# Mutating a minibinder against a Nocardia helix-turn-helix protein

The starting design was a 74-residue minibinder that laid its β-strands against the helices and loops of a helix-turn-helix domain-containing protein from Nocardia. The target sequence used here may be just one domain of that protein.

Target sequence: MFPINTATAEVVRDAIARTELTAASVAKGAHITPSAWQRRMRGQTAFTMNELSRIAAVIGVRIGRLIDLITEKLR

Starting design: MSRRLYFALLTKKDGKYTAKIFDKDGNDVTSDLTVEVVKDDEDNSVTVYANGEATRAYDDGSKKTYVPLILVDD

In silico complex, binder last:
Amino acid sequence: MFPINTATAEVVRDAIARTELTAASVAKGAHITPSAWQRRMRGQTAFTMNELSRIAAVIGVRIGRLIDLITEKLR
Amino acid sequence: MSRRLYFALLTKKDGKYTAKIFDKDGNDVTSDLTVEVVKDDEDNSVTVYANGEATRAYDDGSKKTYVPLILVDD
Repeated sequence: MFPINTATAEVVRDAIARTELTAASVAKGAHITPSAWQRRMRGQTAFTMNELSRIAAVIGVRIGRLIDLITEKLR
Repeated sequence: MSRRLYFALLTKKDGKYTAKIFDKDGNDVTSDLTVEVVKDDEDNSVTVYANGEATRAYDDGSKKTYVPLILVDD
């Protein structure tokens, strides 16, 4: 179990839920394959910073906002 | 004891992995930490250990991979 991977996945899931976008459309726009997305969301492997940057761009938030939210989960 | 967000830069060169650890401000803090990198060929993953904490990244063949890492401050 990798708590950082789980926290990151929760932040991404929550951020998408605040939009009208689906997880599948965000993954596609971020150039993340469905199998890679599944591994990320299950906390098995870490989203890379490049992946997080592309996700942020797709959903329309700054990557710093995602970083702040991850930091809050780790408290 | 508090958890803080850091970042691990994994570099692949000549089939070997090294890692550098950065704080949120972009400072290289690797020399302050005990860092280990372990490759798991069965599931094609690389795990970075720093002061007993770990982050696990998928090895997609990239020469550089940047991933988040938790460290616990005293």

Strands 5 and 6 of the binder met a target loop through main-chain hydrogen bonds, from binder Arg56 to target Ala46 and from binder Tyr66 to target Met49. Nearby, binder Val67 rested on target Ala46 and Thr48, and binder Tyr58 lay against target Arg39 and Thr45.

At the target's N-terminus, Phe2 was covered by binder Thr47, Ala54 and Arg56. Binder Pro68 touched target Ile4, while binder Ile70 reached target Pro3, Ile4 and Leu74. On strand 1, binder Arg3, Leu5 and Phe7 spread over a hydrophobic patch made of target Met49, Ile67, Ile70 and Leu74.

All structures and binding effects were computed, not measured, and may be mistaken. Each mutant was made from the working design, meaning the best design up to that point, and was compared with it.

## Strand 2, away from the target

With aspartate in place of binder Thr18, predicted binding was essentially unchanged. Neither residue made a consistent contact with the target, so the added negative charge presumably had little to attract or repel. Thr18 stayed in the working design.

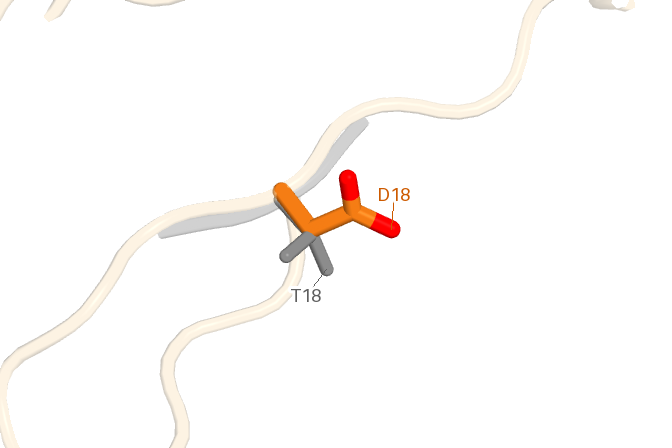
Aspartate in place of binder Thr18, with the old side chain in gray and the new one in orange; target residues, blue in the close-ups, were too distant to be drawn here. Only one of the repeated predictions is pictured each time, with dashes for its possible hydrogen bonds; only those that persist from model to model count as bonds in the text.

## Strands 5 and 6 at the target's loop and N-terminus

Alanine in place of binder Val67 was predicted to be strongly deleterious. The branched valine side chain had sat on Ala46 and Thr48 in the target loop, whereas the mutant could not be placed reliably on the target. A lone methyl group probably gave too little packing beside the main-chain hydrogen bonds. The mutation was dropped.

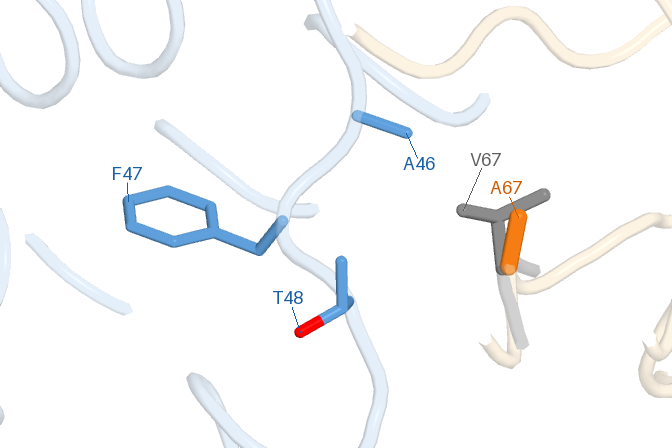
Alanine in place of binder Val67, beside target Ala46, Phe47 and Thr48.

The mutant with alanine in place of binder Pro68 was predicted to bind much more weakly. The proline ring had leaned on target Ile4, and without it the model gave no dependable binding arrangement. Proline offers a nonpolar surface and also restricts the backbone, and the loss of either could have mattered. Pro68 was retained.

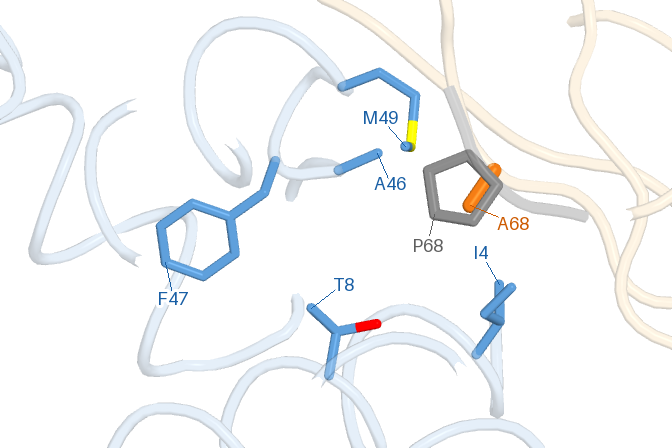
Alanine in place of binder Pro68, with target Ile4, Thr8, Ala46, Phe47 and Met49.

Tryptophan in place of binder Thr55 was predicted to diminish binding sharply. Threonine had only grazed target Phe2, Ile4, Asn5 and Ala46, and with tryptophan the binder's position became uncertain. Such light contact need not mean spare room: the indole may have been too large for the gap between the target's N-terminus and its loop. The working design kept threonine.

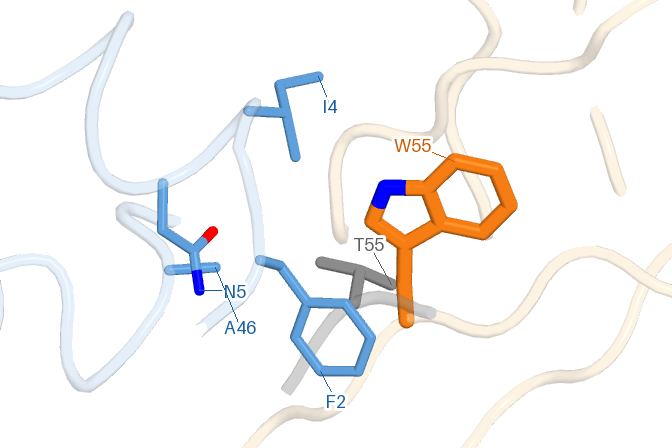
Tryptophan in place of binder Thr55, among target Phe2, Ile4, Asn5 and Ala46.

## Strand 1 on the hydrophobic patch

With methionine in place of binder Phe7, predicted binding was reduced. Phenylalanine had covered target Met49 and Ile67, but the mutant complex was too uncertain to assign new contacts. Both side chains are hydrophobic, so the result suggested that a broad, rigid ring suited this patch better than a flexible chain. Phe7 remained.

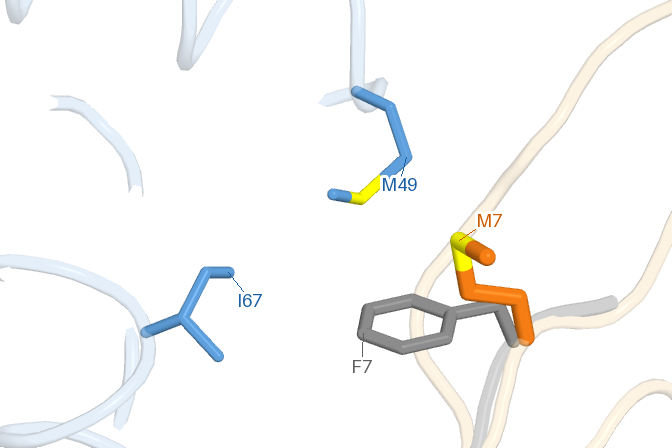
Methionine in place of binder Phe7, next to target Met49 and Ile67.

## Strand 5 along the loop and its neighbouring helix

Putting tryptophan in place of binder Arg56 made predicted binding far weaker. Arginine had lain against target Phe2 while its backbone bonded to that of target Ala46. No well-defined complex emerged for the mutant. The stiff, bulky indole may have been hard to accommodate without disturbing that backbone pairing, and it was not carried forward.

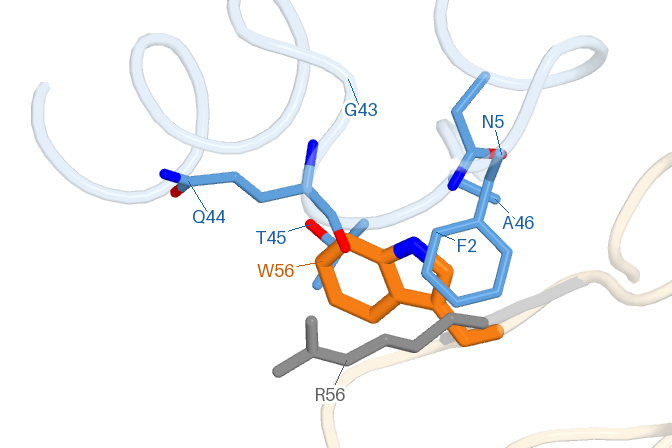
Tryptophan in place of binder Arg56, overlaid on the earlier design's pose, with target Phe2, Asn5 and Gly43 through Ala46.

Aspartate in place of binder Tyr58 was predicted to boost binding greatly. Tyrosine had simply rested against target Arg39 and Thr45. Aspartate kept the Thr45 contact and formed salt bridges with target Arg39 and Arg40, and this pairing of a carboxylate with a positively charged stretch of helix was the likely source of the gain. Hydrogen bonds also appeared elsewhere, from binder Lys24 to target Thr71 and from binder Thr55 to target Asn5. This mutant became the working design.

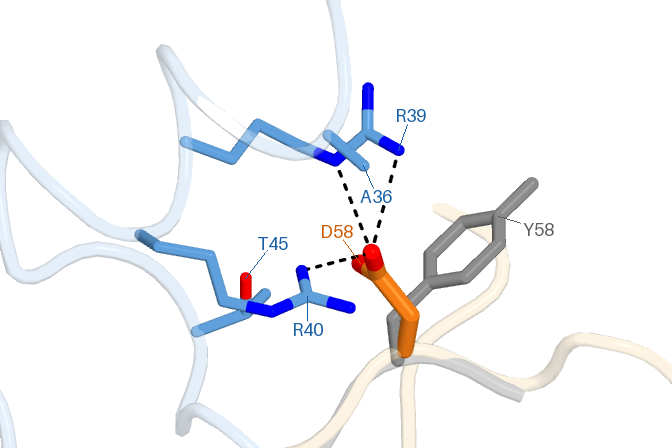
Aspartate in place of binder Tyr58, with target Ala36, Arg39, Arg40 and Thr45.

## Around the two ends of the target chain

The mutant carrying alanine in place of binder Ile70 was predicted to bind much more tightly. Isoleucine had touched target Pro3, Ile4 and Leu74, and alanine still reached Ile4 and Leu74. Binder Arg3 now took over the contact with Pro3 and made a main-chain hydrogen bond to Leu74.

The smaller side chain seemed to let strand 1 settle against the target's C-terminal end. That apparently outweighed the loss of binder Thr47's contact with target Phe2 and of binder Thr55's hydrogen bond to target Asn5. Ala70 joined Asp58 in the working design.

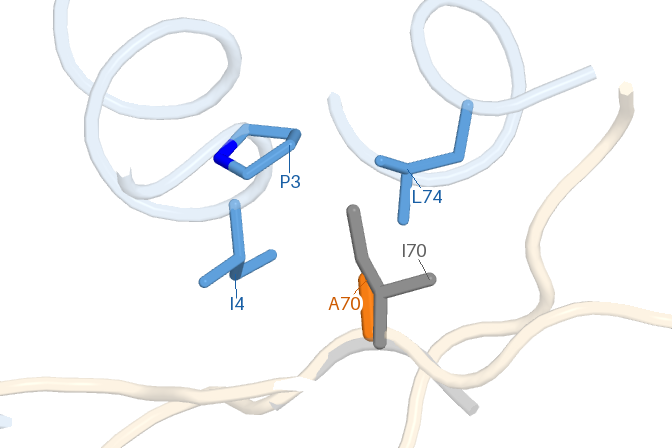
Alanine in place of binder Ile70, near target Pro3, Ile4 and Leu74.

Threonine in place of binder Arg56 was predicted to be neutral. In the working design, arginine touched target Phe2 and Thr45, made a backbone-mediated hydrogen bond to target Asn5, and paired its main chain with target Ala46. Threonine preserved only the Ala46 pairing. Read alongside the tryptophan mutant, this suggested that the backbone bond mattered most here, provided the side chain did not get in its way. Arg56 was left in place.

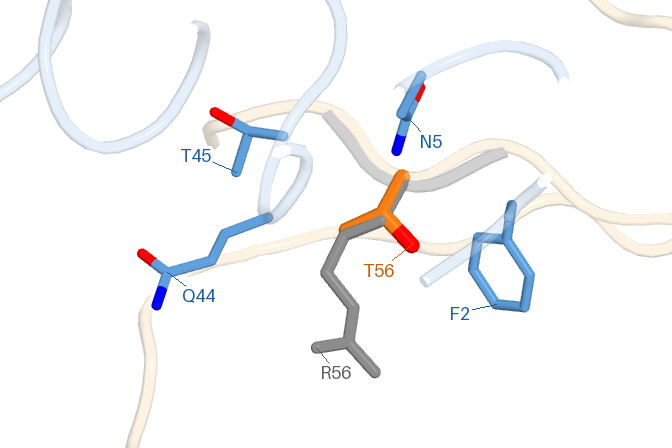
Threonine in place of binder Arg56, with target Phe2, Asn5, Gln44 and Thr45.

## Strand 1 against the C-terminal helix

With tyrosine in place of binder Leu5, predicted binding was greatly reduced. Leucine had rested on target Ile70 and Leu74. Tyrosine left Leu74 and contacted target Ile4, Met49, Ile67 and Ile70, while binder Pro68 picked up target Met49. However, the hydrogen bonds from binder Arg3 to target Leu74 and from binder Lys24 to target Thr71 disappeared. The larger ring may have wedged this part of the binder away from the helix, and its hydroxyl was probably a poor match for the nonpolar surroundings. Leu5 was kept.

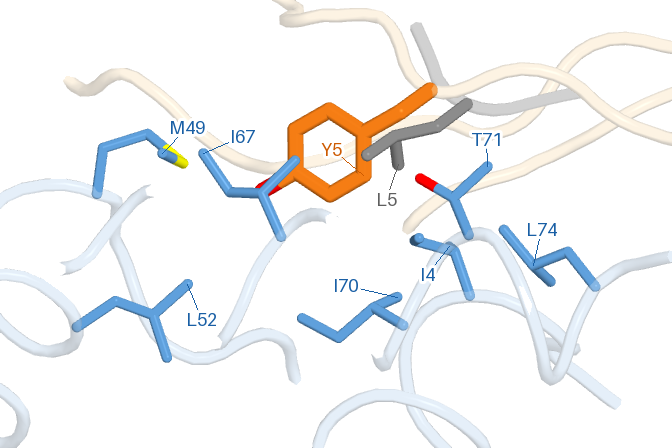
Tyrosine in place of binder Leu5, among target Ile4, Met49, Leu52, Ile67, Ile70, Thr71 and Leu74.

Lysine in place of binder Arg4 left predicted binding about the same. Both residues only brushed target Leu74, and the exchange conserved the positive charge, which likely explained the lack of effect. The mutation was not adopted.

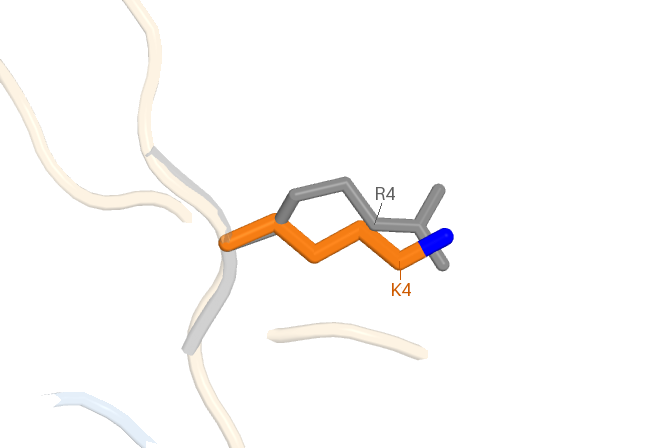
Lysine in place of binder Arg4, with no target residue near enough to be shown.

## Along strand 6

Alanine in place of binder Val67, now tested alongside Asp58 and Ala70, was again predicted to diminish binding severely. This time the contacts could be followed. Alanine gave up valine's packing on target Ala46 and Thr48 and merely skimmed target Met49. Binder Arg56 also lost target Phe2 and binder Asp58 lost target Thr45, although binder Pro68 gained Met49. Valine thus appeared to help seat the neighbouring strand as well as its own, and it stayed.

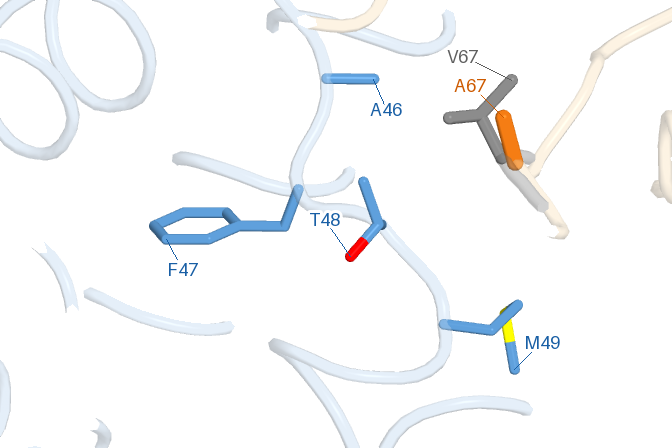
Alanine in place of binder Val67, with target Ala46, Phe47, Thr48 and Met49.

Predicted binding was weaker with glutamate in place of binder Ala70. Glutamate still touched target Ile4 and Leu74, but binder Arg3 lost its contact with target Pro3 and its main-chain bond to Leu74. Binder Thr47 regained target Phe2, and binder Thr55 again bonded to target Asn5. The pattern resembled that seen with isoleucine, supporting the idea that a larger side chain here kept Arg3 from settling. A charge among nonpolar residues may have added to the cost. Ala70 was retained.

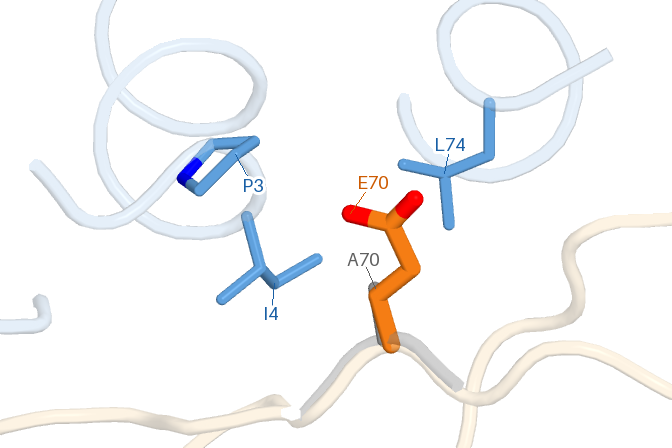
Glutamate in place of binder Ala70, near target Pro3, Ile4 and Leu74.

Glutamate in place of binder Leu69 was predicted to be highly deleterious. Leucine had made only marginal contact with target Ile4, yet the mutant had no reliable placement on the target. The contacts did not explain so large an effect, though leucine may have been supporting the binder's own fold. The mutation was discarded.

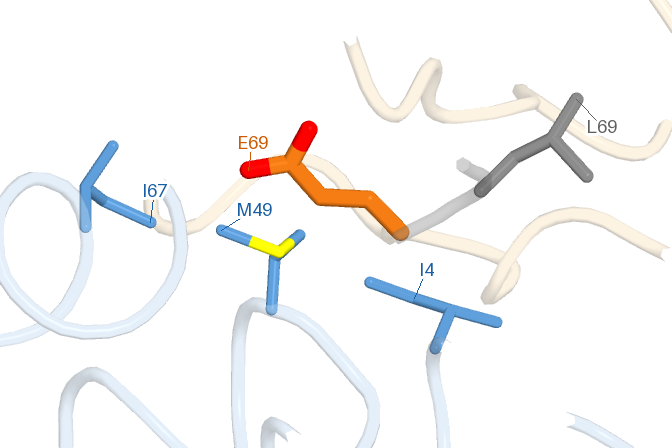
Glutamate in place of binder Leu69, superimposed on the earlier design's pose, with target Ile4, Met49 and Ile67.

## Beside target Phe2, Pro3 and Leu74

The mutant with valine in place of binder Arg3 was predicted to bind more weakly. Valine stayed against target Leu74 but lacked arginine's main-chain bond to it and the contact with target Pro3. The hydrogen bond from binder Thr55 to target Asn5 returned without making up the difference. Since valine has the same backbone groups, the long arginine side chain probably helped to position the main chain. The working design kept Arg3.

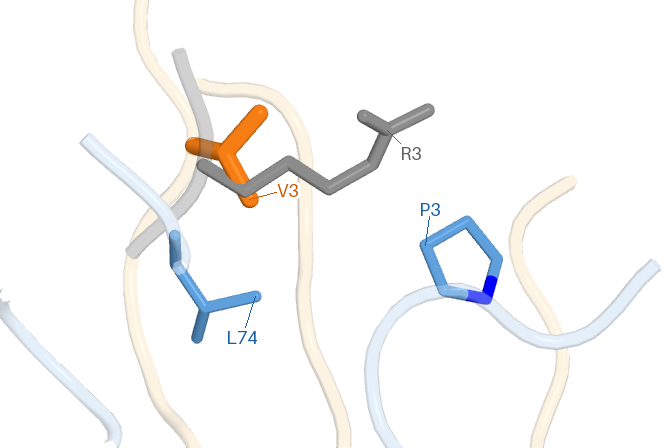
Valine in place of binder Arg3, beside target Pro3 and Leu74.

With glycine in place of binder Ala54, predicted binding was improved. Alanine had pressed directly on target Phe2, whereas glycine only lightly touched Phe2 and Ile4. Binder Thr47 and Tyr49, on strand 4, now both met Phe2, and binder Thr55 hydrogen-bonded to target Asn5. Removing the methyl group plausibly made room for the aromatic ring to lie closer to the sheet. Gly54 was carried forward.

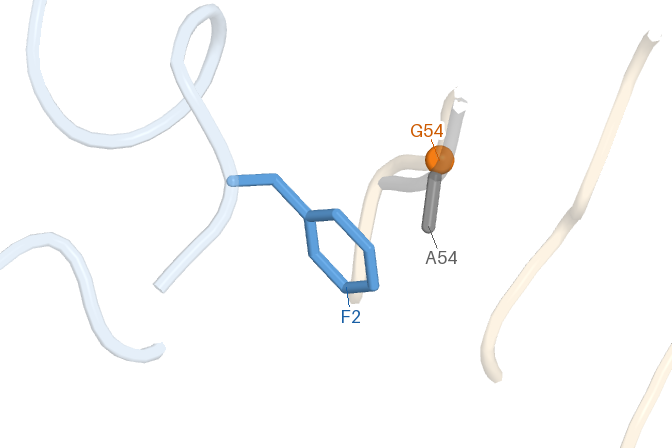
Glycine in place of binder Ala54, next to target Phe2.

## The interface as a whole

The best design overall carried glycine in place of Ala54, aspartate in place of Tyr58 and alanine in place of Ile70. It was predicted to bind far more tightly than the starting design, and its interface was modelled with confidence.

Final design: MSRRLYFALLTKKDGKYTAKIFDKDGNDVTSDLTVEVVKDDEDNSVTVYANGEGTRADDDGSKKTYVPLALVDD

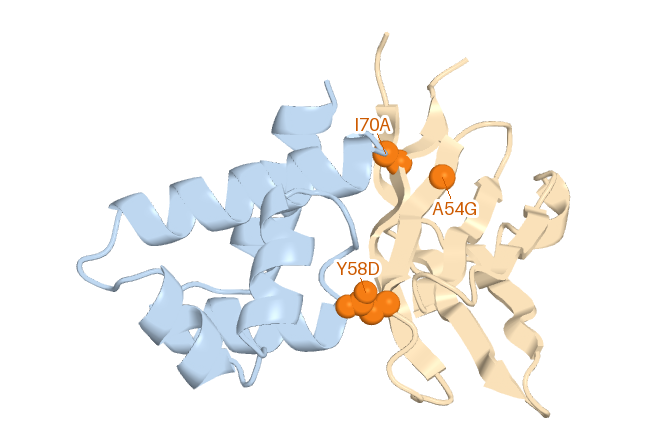
The whole final complex, with the target in pale blue, the binder in pale orange and the side chains that differ from the start as orange spheres.

The predictions favored a binder whose main chain paired with the target, from binder positions 56 and 66 to target Ala46 and Met49, and from binder position 3 to target Leu74. Arginine was preferred to valine at position 3, while either arginine or threonine served at position 56. Around those bonds, the predictions favored closely fitted nonpolar side chains on the binder: Val67 on the target loop, Pro68 against target Ile4 and Met49, and Leu5 and Phe7 on the hydrophobic patch. They also favored an acidic residue at binder position 58, facing target Arg39 and Arg40, and small residues at binder positions 54 and 70, which seemed to leave room for the ends of the target chain.

The binder changes to avoid, by the same predictions, were tryptophan at 55 or 56, tyrosine at 5, methionine at 7, alanine at 67 or 68, and glutamate at 69 or 70.